# A nanobody against nitrile hydratase subunit beta

The surface covered by the binder was a patch of β-strands and adjoining loops, where charged and polar side chains lay among exposed valines. It belonged to nitrile hydratase subunit beta from Chloroflexota, and the sequence used may represent just one domain of that protein.

Target: MAKFVEGQRIRVSANSPAAPKALRDRLGVITSVVISHAPADFIAAHALEDSAEQKYEVKFEFDEKVRQVGEAQLETA

Starting nanobody: QVQLQESGGGLVQAGGSLRLSCAASGGTSSIASMAWFRQAPGKAREFAAGIRLFGDSTDYEDSVKGRFTISRDNAKNTMYLQMNSLKPEDTAVYYCAASDFYYSGRPYRPEQYDYWGKGTQVTVSS

Modelled complex:
Amino acid sequence: MAKFVEGQRIRVSANSPAAPKALRDRLGVITSVVISHAPADFIAAHALEDSAEQKYEVKFEFDEKVRQVGEAQLETA
Amino acid sequence: QVQLQESGGGLVQAGGSLRLSCAASGGTSSIASMAWFRQAPGKAREFAAGIRLFGDSTDYEDSVKGRFTISRDNAKNTMYLQMNSLKPEDTAVYYCAASDFYYSGRPYRPEQYDYWGKGTQVTVSS
Repeated sequence: MAKFVEGQRIRVSANSPAAPKALRDRLGVITSVVISHAPADFIAAHALEDSAEQKYEVKFEFDEKVRQVGEAQLETA
Repeated sequence: QVQLQESGGGLVQAGGSLRLSCAASGGTSSIASMAWFRQAPGKAREFAAGIRLFGDSTDYEDSVKGRFTISRDNAKNTMYLQMNSLKPEDTAVYYCAASDFYYSGRPYRPEQYDYWGKGTQVTVSS
């Protein structure tokens, strides 16, 4: 289900238009995989596109801050 | 741009209760933490209660533990502070604050928060 796992080192994509400019190319570690509580049949029925994106808490190496980042913004380091 | 609006303040007798609300609007999808700070006359703004939006982790200043409860309705982007057993010492302006980040394992300080409401007055009479 989730592409990345807790503890995994990742990079924010330099090329994603969705990625905040200040975070592009920054390295971090997944500290939490954000869990959806919506039922699976409910999600599939309505294509909740923005609310369906898998999200993560990422602790960034350059500033030690933990931020929420969407799956589309991330790649393996 | 994130905007925060507090409501629910007022005058209450000692021992009473109030519920504060903080409605967040604007670019709120990146908010990672929210908090209530309070400032009594002539004193520094101090942390009262905080919440991290993923995992629903909450923290409280010692003097309010057991009396105050912070919560959030994610669907409404609204944070609440239920204040019970109020004391005259709780008299202050209460500020809602938000940030798109937090530091793990560090004290809550006003400098960590980029977005602030205008504050709501809470007055507890003896």

All structures and binding effects were predicted by computer, not measured. Residues are numbered sequentially along each chain, without an antibody numbering scheme.

At the start, the binder's CDR3 loop ran along the target strand from Glu64 to Arg67. Binder Phe101 lay against target Lys65, binder Tyr102 met target Glu57 and Val66, and binder Tyr103 covered target Glu64 and Lys65. Phe54 of CDR2 rested on target Val34, Glu57 and Gln68, while Ser29 of CDR1 made a backbone hydrogen bond with that glutamine.

Each mutant was built on the running best, initially the starting design, and compared with it. Every change was in the binder.

## The loops around target Glu57 and Val66

When Phe54→Tyr was introduced, predicted binding was weakened. The phenylalanine had rested on target Val34, Glu57 and Gln68, but the mutant could not be placed on the target with confidence. Tyrosine adds only a hydroxyl, so that polar group may have lacked room or a hydrogen-bonding partner.

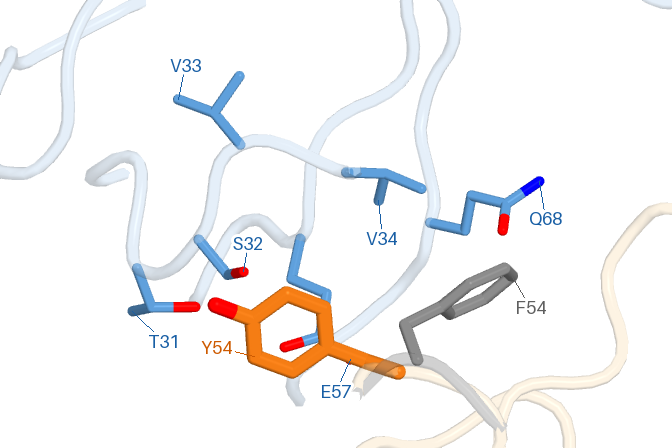
Phe54→Tyr laid onto the earlier pose near target Val34, Glu57 and Gln68, with the old side chain gray, the new one orange and target residues blue. Throughout, dashed lines are the polar contacts of just the one model drawn; some don't hold up in repeat predictions, and the text doesn't count them.

The mutant with Phe54→Ile and Tyr102→Phe lost predicted affinity. No reliable pose emerged. Isoleucine removed the flat ring from target Val34, Glu57 and Gln68, while phenylalanine removed the hydroxyl available to bond with target Glu57. Either loss could have been responsible.

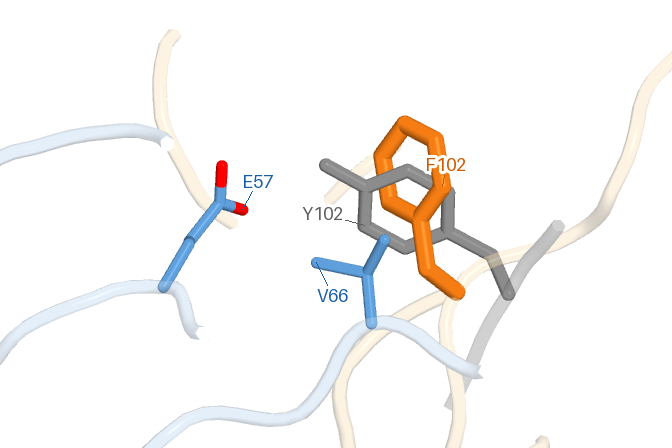
Tyr102→Phe laid onto the earlier pose, with target Glu57 and Val66.

The way I see it, Ala32→Leu, Ser33→Met and Asp100→His together were a loss for modelled binding. Ala32 had grazed target Val66, Asp100 had grazed target Val66 and Arg67, and Ser33 had made no lasting contact. The mutant's position was uncertain. Three larger side chains may have crowded the loops, though their effects could not be separated.

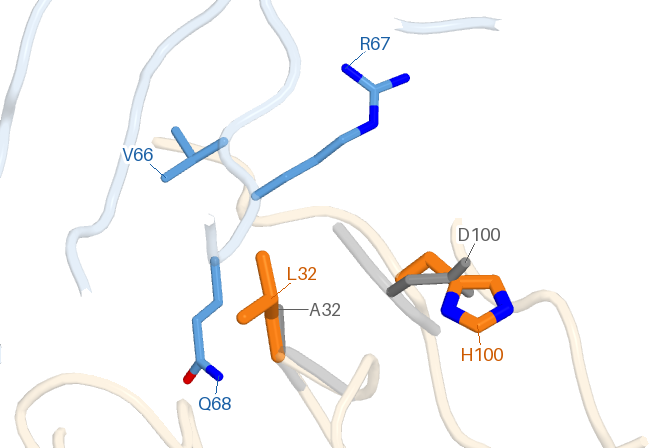
Ala32→Leu and Asp100→His laid onto the earlier pose, with target Val66, Arg67 and Gln68.

With Gly55→Ala, predicted binding improved. The glycine had made no steady contact, whereas the alanine brushed target Glu57, and the binder shifted on the target. So light a touch hardly explained the gain. Alanine also restricts backbone motion, which may have steadied CDR2 beside Phe54. This mutant became the running best.

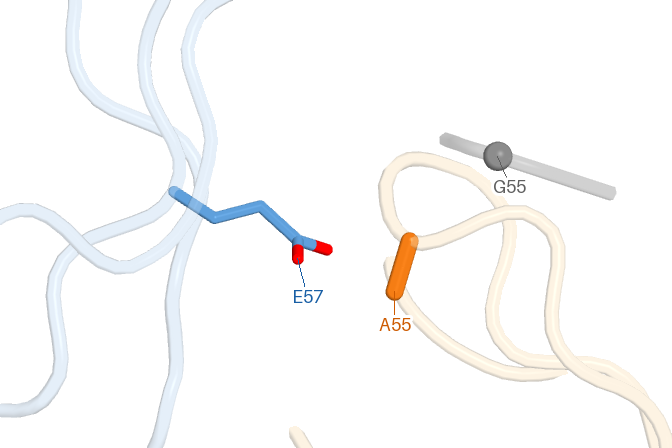
Gly55→Ala, with target Glu57.

The mutant combining Ala55→Leu, Ser99→Thr and Tyr108→Asn lost much of its predicted affinity. It had no dependable pose. Of the replaced residues, only Ala55 had touched the target, at Glu57. Leucine may have been too bulky there, but the other two changes could equally have disturbed the shape of CDR3.

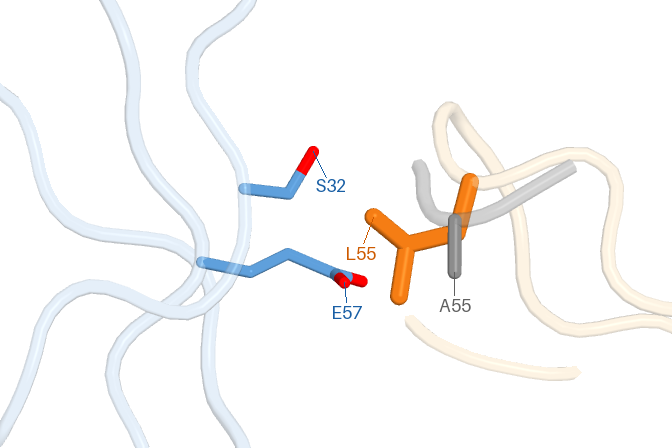
Ala55→Leu laid onto the earlier pose, with target Ser32 and Glu57.

## The strand from target Glu64 to Gln68

I read Phe101→Tyr with Ser104→Asn as a loss for predicted binding. The pose moved, yet the new tyrosine lay against target Lys65 as the phenylalanine had, and the asparagine only skimmed target Val66, as the serine had. These contacts did not explain the decline.

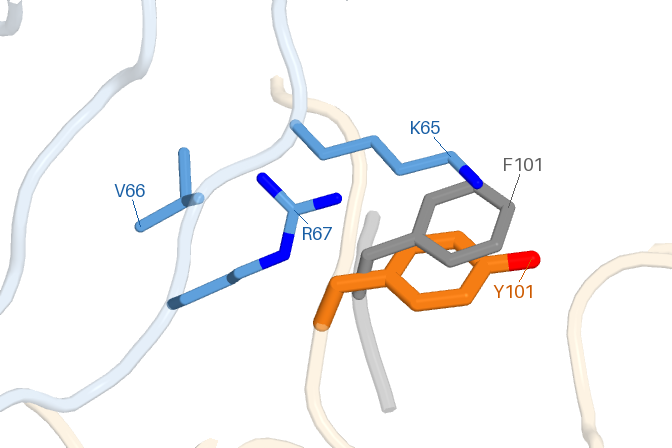
Phe101→Tyr, with target Lys65, Val66 and Arg67.

When Tyr103→Arg was introduced into the running best, modelled binding was greatly weakened. The tyrosine had covered target Glu64 and Lys65, and without it no convincing pose was found. Arginine might seem a natural partner for a glutamate, but here it also brought positive charge near a lysine. A broad ring probably suited the carbon stems of these two side chains better.

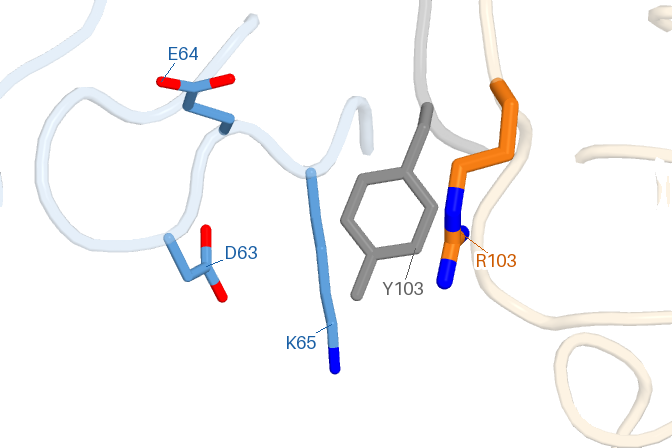
Tyr103→Arg laid onto the earlier pose, with target Asp63, Glu64 and Lys65.

The mutant carrying Ser29→Thr and Arg106→Leu suffered a large drop in predicted affinity. In the running best, Ser29 had made a backbone hydrogen bond with target Gln68, and Arg106 had formed a salt bridge with target Glu64. The mutant's placement was unreliable. Leucine could not keep the salt bridge, a plausible cause, although threonine's extra methyl might also have disturbed CDR1.

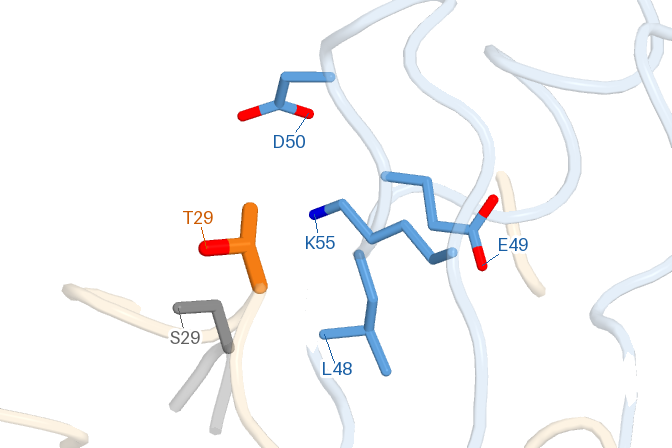
Ser29→Thr, with target Leu48, Glu49, Asp50 and Lys55.

As I see it, Ala32→Val, Leu53→Asn and Phe101→Tyr together were a gain for predicted binding. Where Ala32 had grazed target Val66, valine sat against target Gln68. Asn53 lightly touched the same glutamine, whereas Leu53 had made no steady contact. Tyr101 stayed on target Lys65, and binder Phe54 lost its contact with target Gln68.

Valine may have offered useful nonpolar surface, but no change could be credited alone. Phe101→Tyr had now appeared in both a loss and a gain, showing how much the accompanying changes mattered. All three were carried into the new running best.

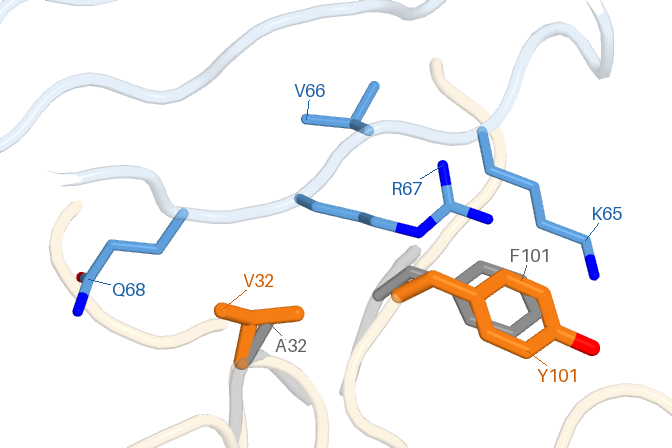
Phe101→Tyr and Ala32→Val, with the old binder laid onto the new pose beside target Lys65, Val66, Arg67 and Gln68.

Introducing Tyr101→Gln sharply weakened predicted binding. The ring had lain against target Lys65, and the glutamine mutant could not be positioned reliably. Both phenylalanine and tyrosine had made that contact, suggesting that it depended on an aromatic face, which can pack along a lysine and interact with its charge.

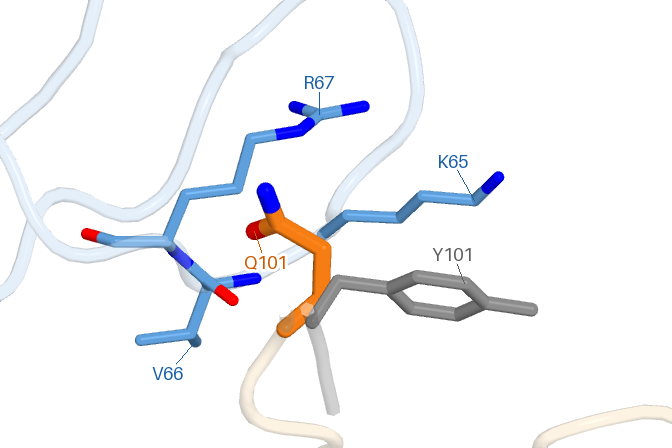
Tyr101→Gln laid onto the earlier pose, with target Lys65, Val66 and Arg67.

## CDR2 and the flanks of CDR3

The mutant with Thr28→Ser, Arg52→His and Phe54→Leu lost a great deal of modelled affinity. It yielded no trustworthy pose. Thr28 and Arg52 had made no steady target contact, and Phe54 by then only brushed target Glu57. Such sparse contacts did not account for the loss, so altered loop shape was one possibility.

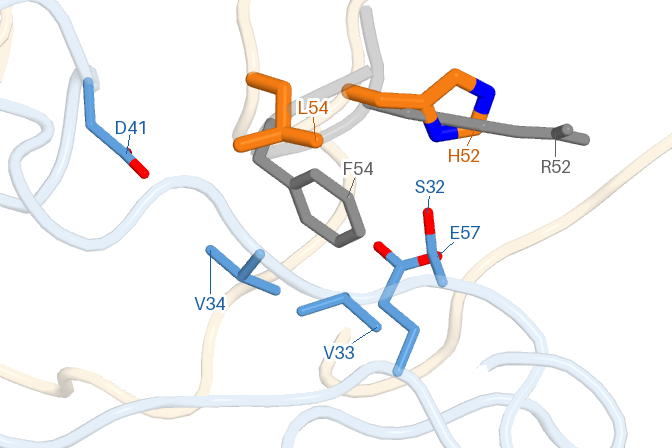
Phe54→Leu and Arg52→His laid onto the earlier pose, with target Ser32, Val33, Val34, Asp41 and Glu57.

To my eye, Asp56→Gly with Ser104→Leu was a gain for predicted binding. Serine had only skimmed target Val66, whereas leucine settled against it, a natural pairing of nonpolar side chains. Position 56 made no steady contact before or after, though glycine could have let CDR2 adjust, so the credit belonged to the pair.

The pose shifted, and binder Phe54 now lay on target Val34 and Gln68. The salt bridge from binder Arg106 to target Glu64 disappeared, so it was evidently dispensable in this arrangement. Both changes entered the running best.

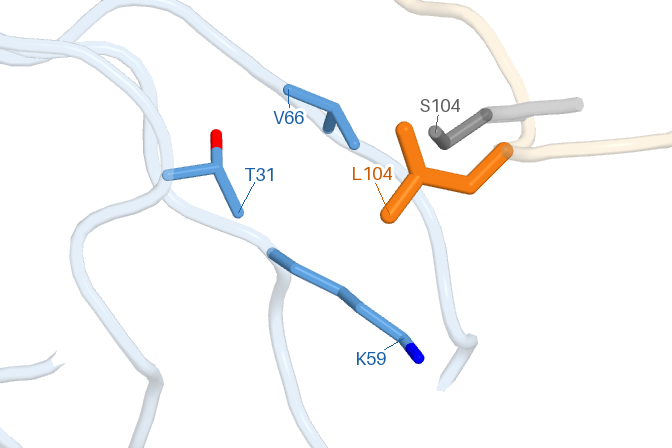
Ser104→Leu, with target Thr31, Lys59 and Val66.

When Ala55→Leu and Tyr101→Lys were introduced, predicted binding fell steeply. Ala55 had lightly touched target Ser32 and Glu57, and Tyr101 had rested on target Lys65. The mutant's pose was unresolved. Lysine both removed the ring and brought like charges together, while leucine may again have crowded position 55.

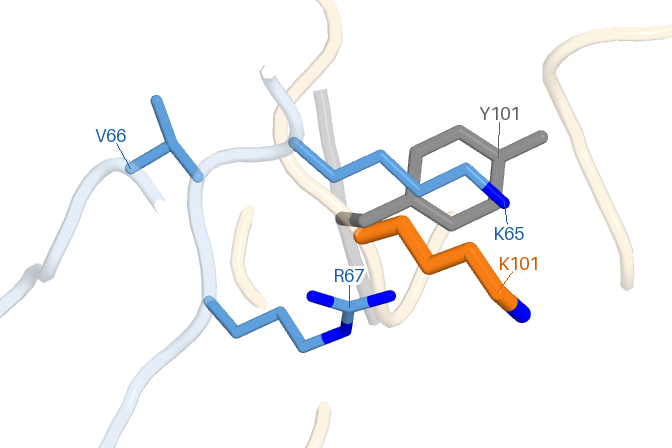
Tyr101→Lys laid onto the earlier pose, with target Lys65, Val66 and Arg67.

## Asp100 and the aromatic residues

The Asp100→His mutant lost much of its predicted affinity. The aspartate had made only glancing contact with target Val66 and Arg67, yet replacing it left no credible pose. Its negative charge may have complemented the arginine, or its side chain may have helped shape CDR3.

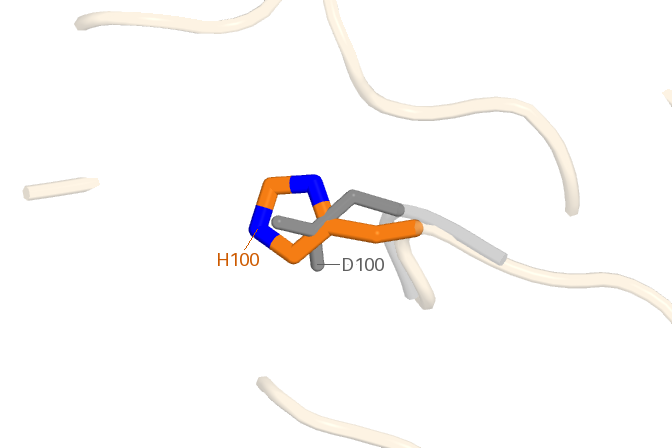
Asp100→His laid onto the earlier pose, with no target residue near enough to be drawn.

The way I see it, Asp100→Ile was a large loss for modelled binding. Again the light contacts with target Val66 and Arg67 gave way to an uncertain placement. Histidine and isoleucine differ greatly, so their shared result suggested a need for aspartate's charge or compact, polar shape. A residue could matter even when it hardly touched the target.

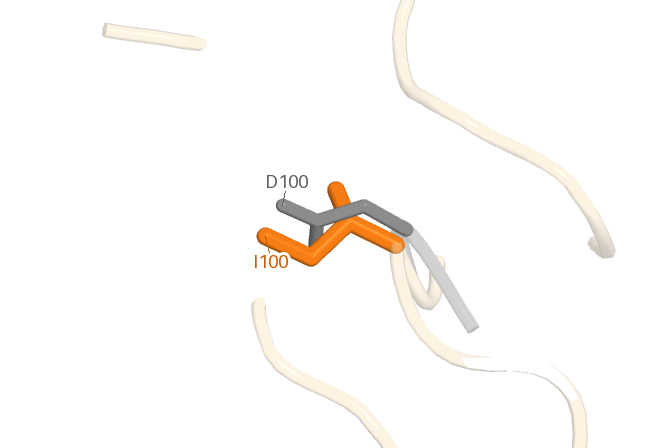
Asp100→Ile laid onto the earlier pose, with no target residue near enough to be drawn.

With Tyr101→Leu, Tyr103→Arg and Leu104→Ile in the running best, predicted binding was greatly weakened. The original residues had covered target Glu64, Lys65 and Val66, and the mutant had no clear pose. Tyr103→Arg alone had already caused a large predicted loss, so little could be learned about the other two changes.

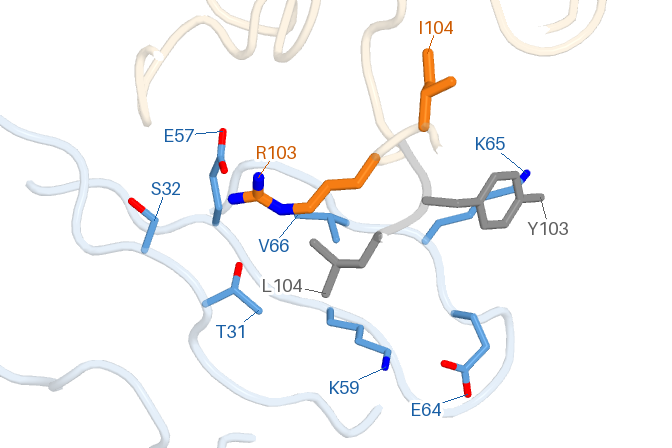
Tyr103→Arg and Leu104→Ile laid onto the earlier pose, with target Glu57, Lys59, Glu64, Lys65 and Val66.

The mutant with Phe54→Tyr, Tyr103→Gly and Leu104→Pro lost predicted affinity heavily. Its placement was doubtful. It added the previously unfavorable hydroxyl by target Val34 and Gln68, stripped the ring from target Glu64 and Lys65, and replaced the leucine on target Val66. Adjacent glycine and proline could also have reshaped the CDR3 backbone.

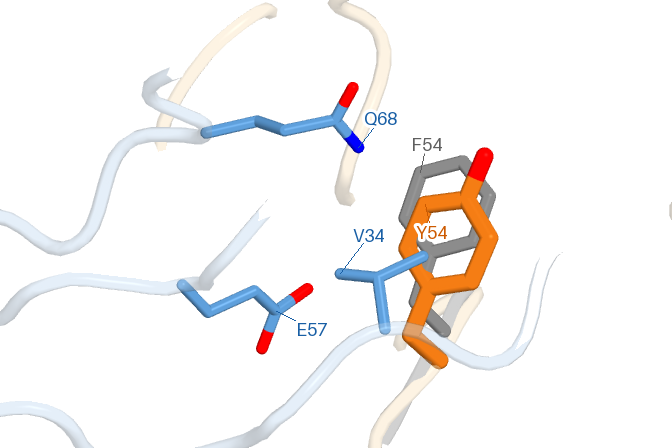
Phe54→Tyr, with target Val34, Glu57 and Gln68.

I count Ser99→Thr with Asp100→His as a large loss for predicted binding. Ser99 had made no steady contact, Asp100 had grazed target Val66 and Arg67, and no dependable pose remained. The histidine had produced a similar result alone, so threonine offered no evident rescue.

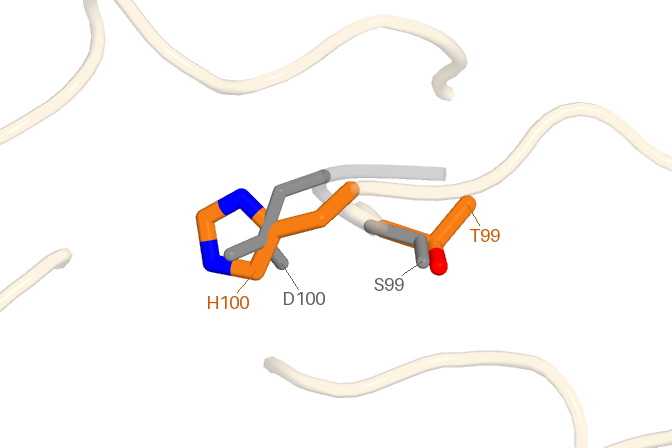
Asp100→His and Ser99→Thr laid onto the earlier pose, with no target residue near enough to be drawn.

## The interface as a whole

The best design overall carried Ala32→Val, Leu53→Asn, Gly55→Ala, Asp56→Gly, Phe101→Tyr and Ser104→Leu. It was predicted to bind far better than the start, although its modelled interface was only moderately confident.

Final nanobody: QVQLQESGGGLVQAGGSLRLSCAASGGTSSIVSMAWFRQAPGKAREFAAGIRNFAGSTDYEDSVKGRFTISRDNAKNTMYLQMNSLKPEDTAVYYCAASDYYYLGRPYRPEQYDYWGKGTQVTVSS

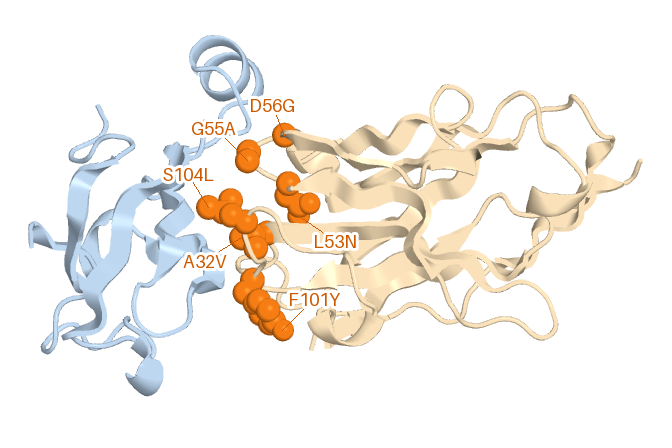
The final complex, with the target pale blue, the binder pale orange and the side chains that differ from the start as orange spheres.

The predictions favored an aromatic CDR3 laid along the target strand. Binder position 101 suited a ring against target Lys65, and Tyr103 supplied another over target Glu64 and Lys65. Binder Tyr102 lay against target Glu57 and Val66, hydrogen-bonding to the glutamate and pairing backbone to backbone with the valine, though it was never changed alone.

Around this core, the favored design had nonpolar side chains: binder Leu104 on target Val66, Val32 on target Gln68, and Phe54 on target Val34 and Gln68. Leu104 and Val32 arrived with other changes, so their individual worth remained uncertain. The predictions also favored a small alanine at binder position 55 and keeping Asp100.

The clearest changes to avoid, according to the predictions, were tyrosine at 54, histidine or isoleucine at 100, glutamine at 101 and arginine at 103. Leucine at 55 and lysine at 101 were also suspect, though tested only in combinations. Although this target surface was rich in charges, the predictions mostly favored covering it with rings and nonpolar side chains.